Scientist: The surface our binder covers is made of helices and neighbouring loops, with both oily and charged side chains. It belongs to nucleoid-associated protein Q361_10911 from Flavobacterium croceum, and the binder is an 87-residue miniprotein.

The target sequence, possibly just one domain, is MFGDIMGMMGKLKEAQQKIEDTKNRLHTVLIDENSHDNLVQITVTASRTIKNITIDDRLLQDKEMLEDYLITTLNKALDRAEKISETELAAVAKEGMPSIPGMDMFR

The starting binder is NDDDDDDEDRAEARFMLKIFLIKAEIAKELERLMKNPSAASRRRVERVLRRLRRIIREAGDDEPFRPLVRQVRKFIRLVESVLDEAQ

Colleague: Every structure and binding outcome here is computed, and none has experimental support. Each variant is compared with the incumbent, the best design so far. The starting binder has no reliable placement on the target, so its contacts are unknown.

Scientist: Take F20R+E85Q, in the binder's first and third helices. Would it be predicted to hold the target more firmly?

Colleague: No, less firmly. An aromatic ring becomes a positive side chain and an acid becomes neutral, but the placement stays uncertain and neither change can be singled out.

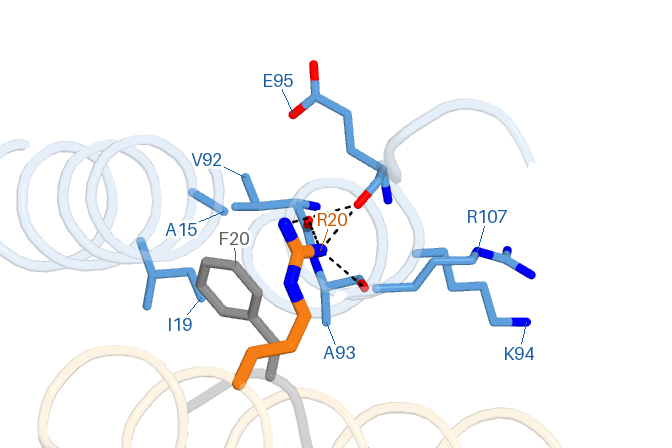
Binder F20R near target A15, I19 and A93, with the old side chain gray, the new one orange and target residues blue. Only one of the repeated predictions is pictured each time, with dashes for its possible hydrogen bonds; some don't hold up in repeat predictions, and the text doesn't count them.

Scientist: Say whether R14K, in the first helix, raises predicted binding.

Colleague: It doesn't; binding is flat. Binder K14 does form modelled salt bridges with target E82 and E86. Arginine is positive too, which may be why the swap gains nothing.

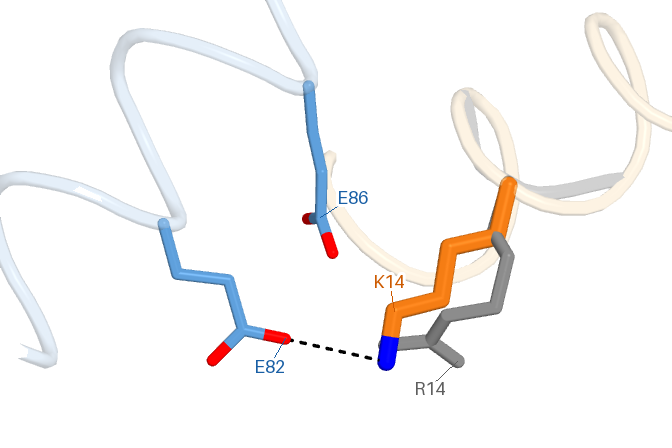
Binder R14K with target E82 and E86, the old binder laid onto the new pose.

Scientist: Is R10L+F20H+E85D likely to harm binding?

Colleague: No, it is predicted to be neutral. It removes a positive charge, makes a ring more polar and shortens an acid, and the binder still has no settled position.

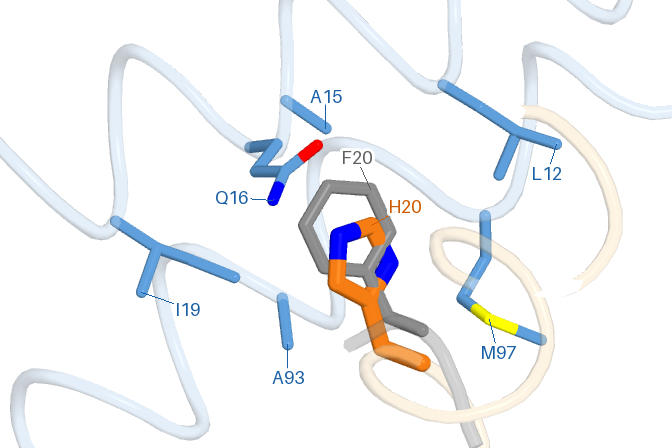
Binder F20H near target L12, Q16, I19 and M97.

Scientist: Does F20Y+F75H+V82A, with the latter two in the third helix, weaken the modelled interaction?

Colleague: Yes, it does. All three make the binder less hydrophobic, a possible cause, though there are no trustworthy contacts to check that against.

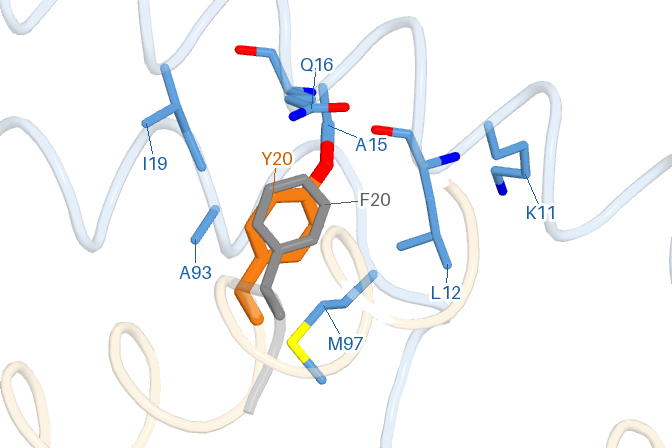
Binder F20Y near target L12, A15, I19 and M97.

Scientist: With K23E+F75Y, would the predicted hold be firmer?

Colleague: No, about as firm as before. Reversing a charge in the first helix and adding a hydroxyl in the third leave the docking unresolved.

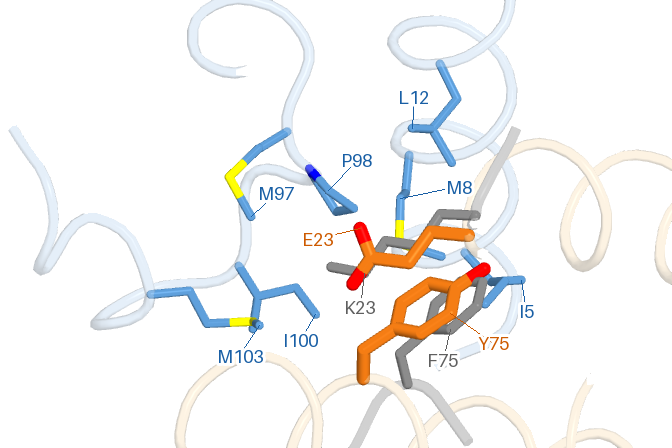
Binder K23E and F75Y near target M8, L12, M97 and I100.

Scientist: Say whether R14S+L30Y+E31V, all in the first helix, raises predicted binding.

Colleague: It doesn't; it lowers it. Serine lacks the charge that let lysine at 14 pair with the target's acids. That could matter, but there are two other substitutions and no dependable pose.

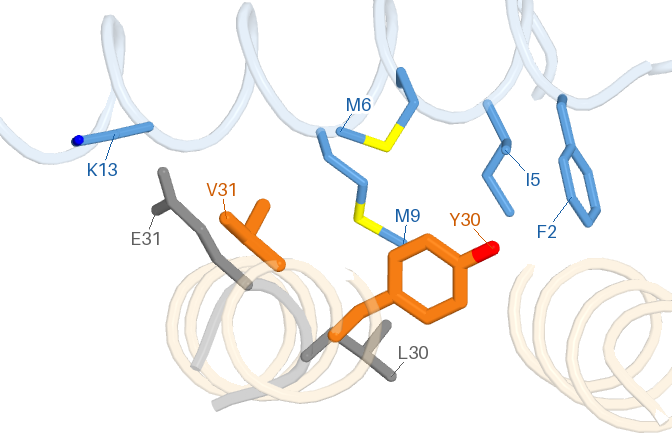
Binder L30Y and E31V near target F2, I5, M6 and M9.

Scientist: Is R10K, near the start of that helix, likely to be harmful?

Colleague: No, likely neutral by the prediction. The positive charge is preserved, and the placement remains in doubt.

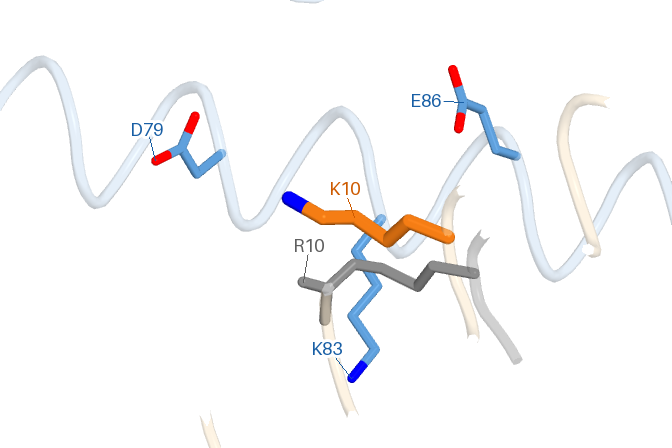
Binder R10K near target D79, K83 and E86, the old binder laid onto the new pose.

Scientist: A13K replaces a small first-helix residue with a long, charged one. Does it weaken the modelled interaction?

Colleague: No, the interaction tightens, and A13K becomes the incumbent. The binder now has a credible pose, with its K13 hydrogen-bonding to target T87 and resting against T87 and A90. Lysine probably spans a gap that alanine cannot, offering both a nonpolar stem and a polar tip.

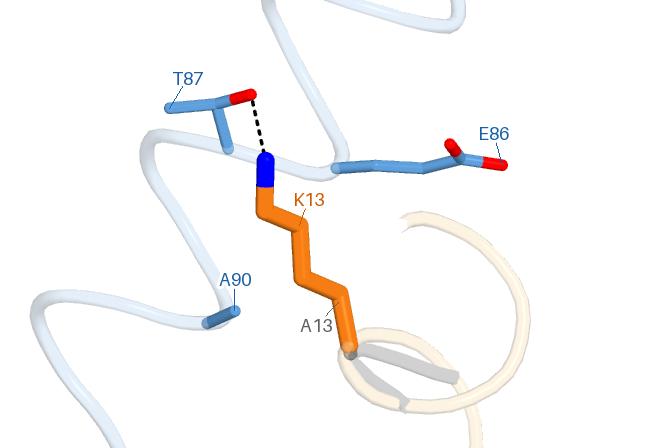
Binder A13K with target E86, T87 and A90, the old binder laid onto the new pose.

Scientist: Further along, binder M16 lies against target K94, and binder L17 against L89. Would M16W+L17A be expected to hold more firmly?

Colleague: No, far less firmly, and the pose becomes unreliable again. Tryptophan may crowd the target's helix, or alanine may leave a gap beside L89. The pair doesn't tell us which.

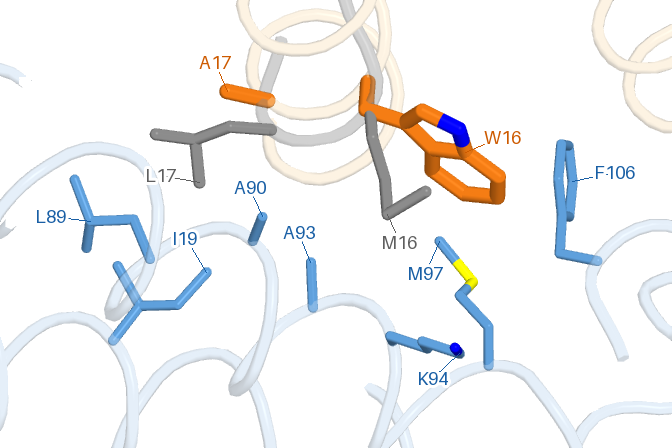
Binder M16W and L17A near target L89, A93 and K94.

Scientist: Binder K74, in the third helix, only grazes target M103 and D104. Say whether K74Q raises predicted binding.

Colleague: It doesn't; binding is flat. Glutamine makes no lasting contact, which suggests that the lysine contributes little at this loop.

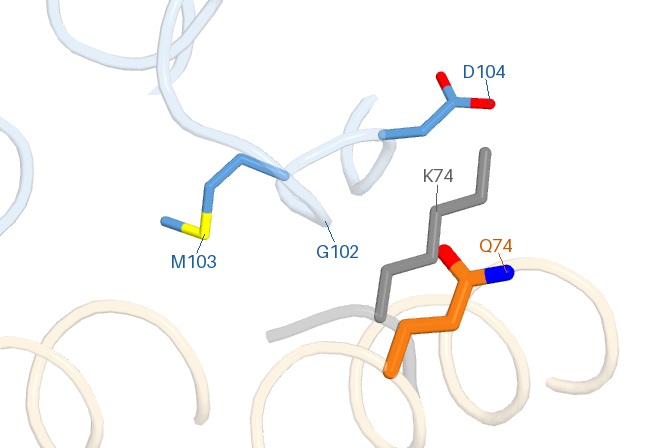
Binder K74Q near target G102, M103 and D104.

Scientist: Binder V82 sits against target F2 and I5. Is V82E likely to be harmful?

Colleague: No, it is predicted to be neutral. Glutamate keeps the contact with I5 and loses F2. The position may be exposed enough for the charge to stay in water.

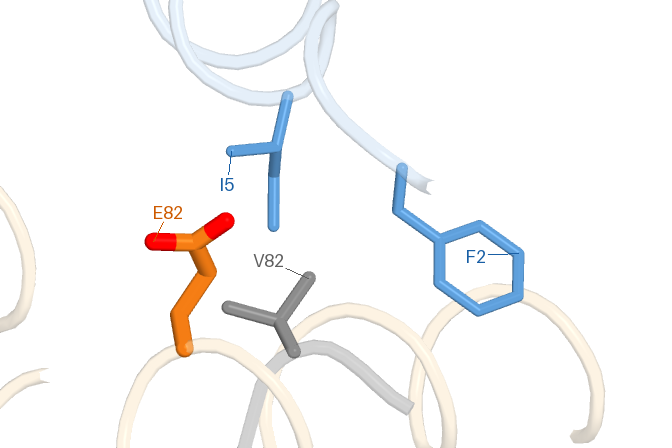
Binder V82E beside target F2 and I5.

Scientist: Binder D6 forms a salt bridge with target K83, binder R70 has no stable partner, and binder L78 touches target I5 and M8. Does D6E+R70K+L78P weaken the modelled interaction?

Colleague: No, it is essentially unaffected. E6 keeps the bridge and K70 stays free, as suits two charge-preserving swaps. P78 retains only I5, while binder P67 picks up target F106. Proline usually strains a helix, but no net cost shows here.

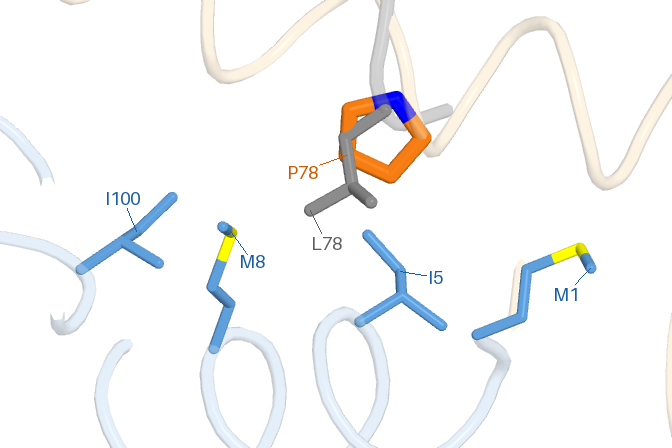
Binder L78P near target M1, I5, M8 and I100.

Scientist: Binder L68, in the third helix, contacts target M97. Would L68M give a firmer predicted hold?

Colleague: No, about the same. M68 meets target F106 instead, as does binder M16. One hydrophobic contact seems to be traded for others of similar worth.

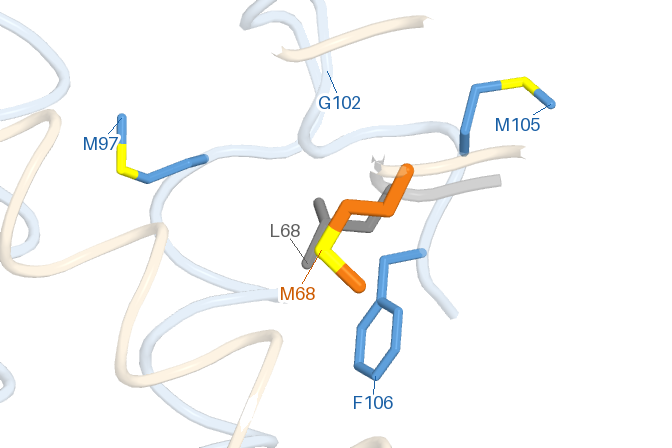
Binder L68M near target M97, M105 and F106.

Scientist: Back to binder L78, against target I5 and M8. Say whether L78N raises predicted binding.

Colleague: It doesn't; it lowers it, and the binder loses its clear placement. A small polar amide may suit these oily neighbours poorly. Leucine itself seems dispensable, since the variant with proline there holds level.

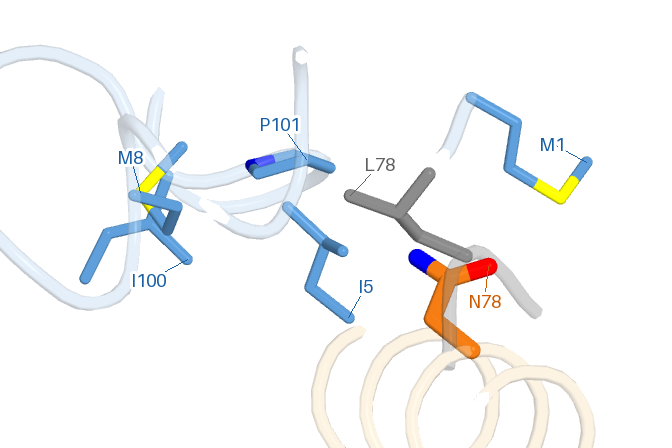
Binder L78N near target I5, M8 and I100.

Scientist: In the first helix, binder M16 touches target K94 and binder A27 touches target M9. Is M16I+A27S likely to be harmful?

Colleague: No, it is predicted to be highly beneficial, and it joins A13K in the incumbent. I16 and S27 keep those same partners, so the contacts don't explain the gain. The stiffer, branched isoleucine may fit better along the stem of K94, but neither substitution appears alone.

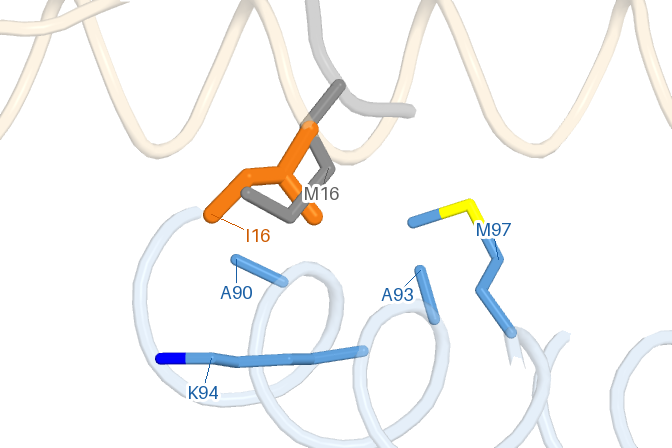
Binder M16I near target A90, A93, K94 and M97.

Scientist: Binder F20 nestles among target L12, A15, Q16, I19, A93 and M97, and binder E85 touches target F2. Does F20G+E85R weaken the modelled interaction?

Colleague: Yes, it weakens it. G20 only brushes M97, while R85 still reaches F2. Binder L17 and L21 pick up target I19, and binder S27 gains L12, but binder K23 loses M97. Emptying the ring's pocket is the likeliest cause, and glycine also loosens helices, though the charge reversal could contribute.

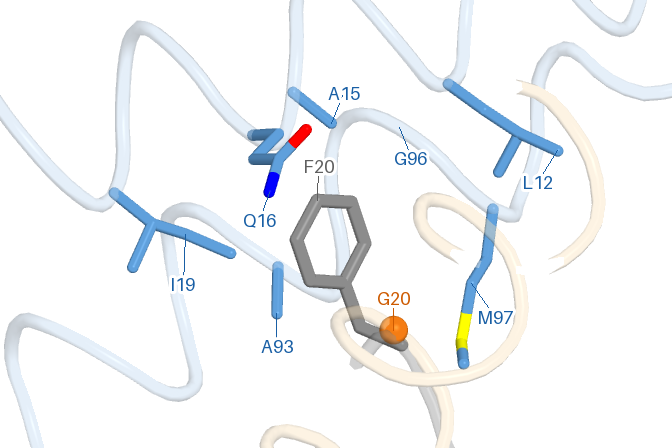
Binder F20G with target L12, A15, Q16, I19, A93 and M97.

Scientist: Binder S27 contacts target M9, and binder M34, later in that helix, contacts target M6. Would S27V+M34W be expected to hold more firmly?

Colleague: No, much less firmly. V27 touches both M9 and L12, W34 switches to target F2, and binder K23 loses L12. Both new residues are bulkier, so either may push the helices out of their fit despite adding hydrophobic surface.

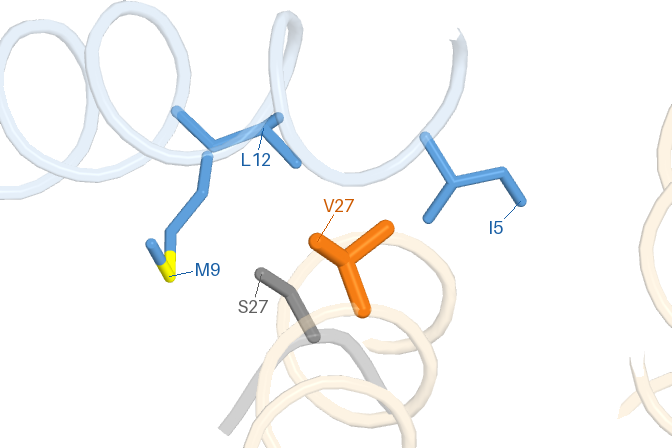
Binder S27V beside target I5, M9 and L12.

Scientist: Binder K23 lies against target L12 and M97, binder K35 has no consistent partner, and binder L78 now touches target I5. Say whether K23S+K35S+L78H raises predicted binding.

Colleague: It does, and all three enter the incumbent. The pose shifts: S23 meets target I100, H78 meets target F2, and S35 stays free. Binder R10 and K13 gain packing against target E86, and binder F20 against G96. Binder S27, F75 and V82 lose target M9, M8 and I5, respectively. Removing a long, charged residue from oily surroundings may help, and histidine offers F2 a ring that asparagine lacks, but the credit is shared.

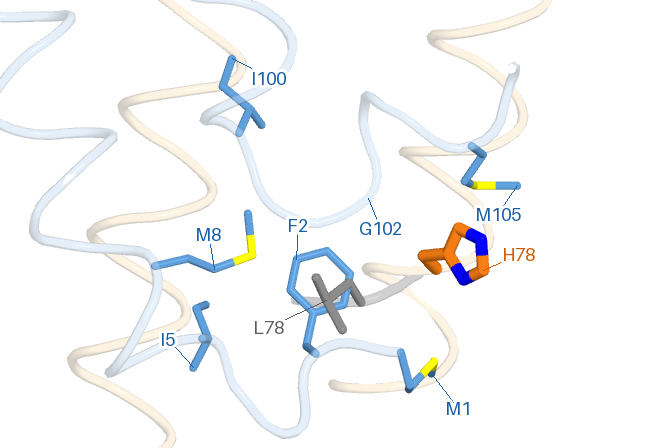
Binder L78H near target F2, I5, M8 and I100.

Scientist: Which design is best overall?

Colleague: That one, carrying A13K+M16I+K23S+A27S+K35S+L78H. It has a confidently modelled interface and is predicted to bind far better than the start.

Its sequence is NDDDDDDEDRAEKRFILKIFLISAEISKELERLMSNPSAASRRRVERVLRRLRRIIREAGDDEPFRPLVRQVRKFIRHVESVLDEAQ

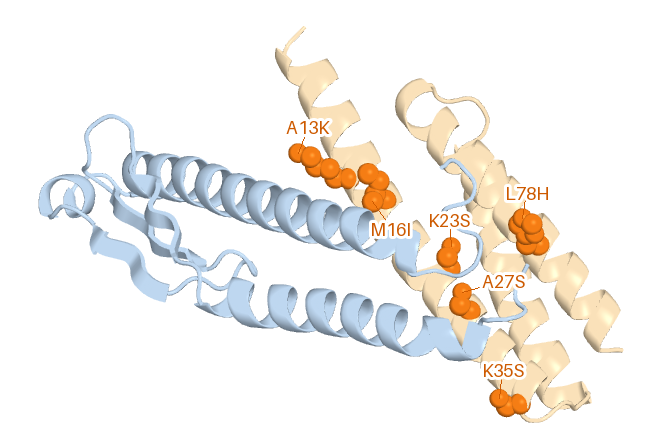
The final complex, with the target pale blue, the binder pale orange and side chains that differ from the start as orange spheres.

Scientist: So what does this target want from a binder?

Colleague: The predictions favor a hydrophobic centre with a charged flank. At the centre, binder F20 fills a pocket lined by target L12, A15, Q16, I19, A93, G96, M97 and I100. Beside it, binder I16 covers target A93 and K94, and binder L17 covers L89.

On the flank, they favor long, positive side chains. Binder K13 hydrogen-bonds to target T87 and is the one substitution that improves predicted binding on its own. Binder R10 pairs with target D79, E82 and E86, and binder R14 with E86, while an acid at binder position 6 meets target K83.

Toward the target's N-terminus, binder L30, H78 and V82 gather around F2, and binder M34 touches I5. Binder F75 and Q71 cover the target loop around M103. The best design also has small residues at binder positions 23 and 27, while positions 68, 74 and 82 tolerate the single swaps tried.

The predictions argue against asparagine at binder position 78. On evidence from combined substitutions only, they also disfavor giving up the ring at 20, pairing a bulky 16 with a trimmed 17, and enlarging 27 and 34 together.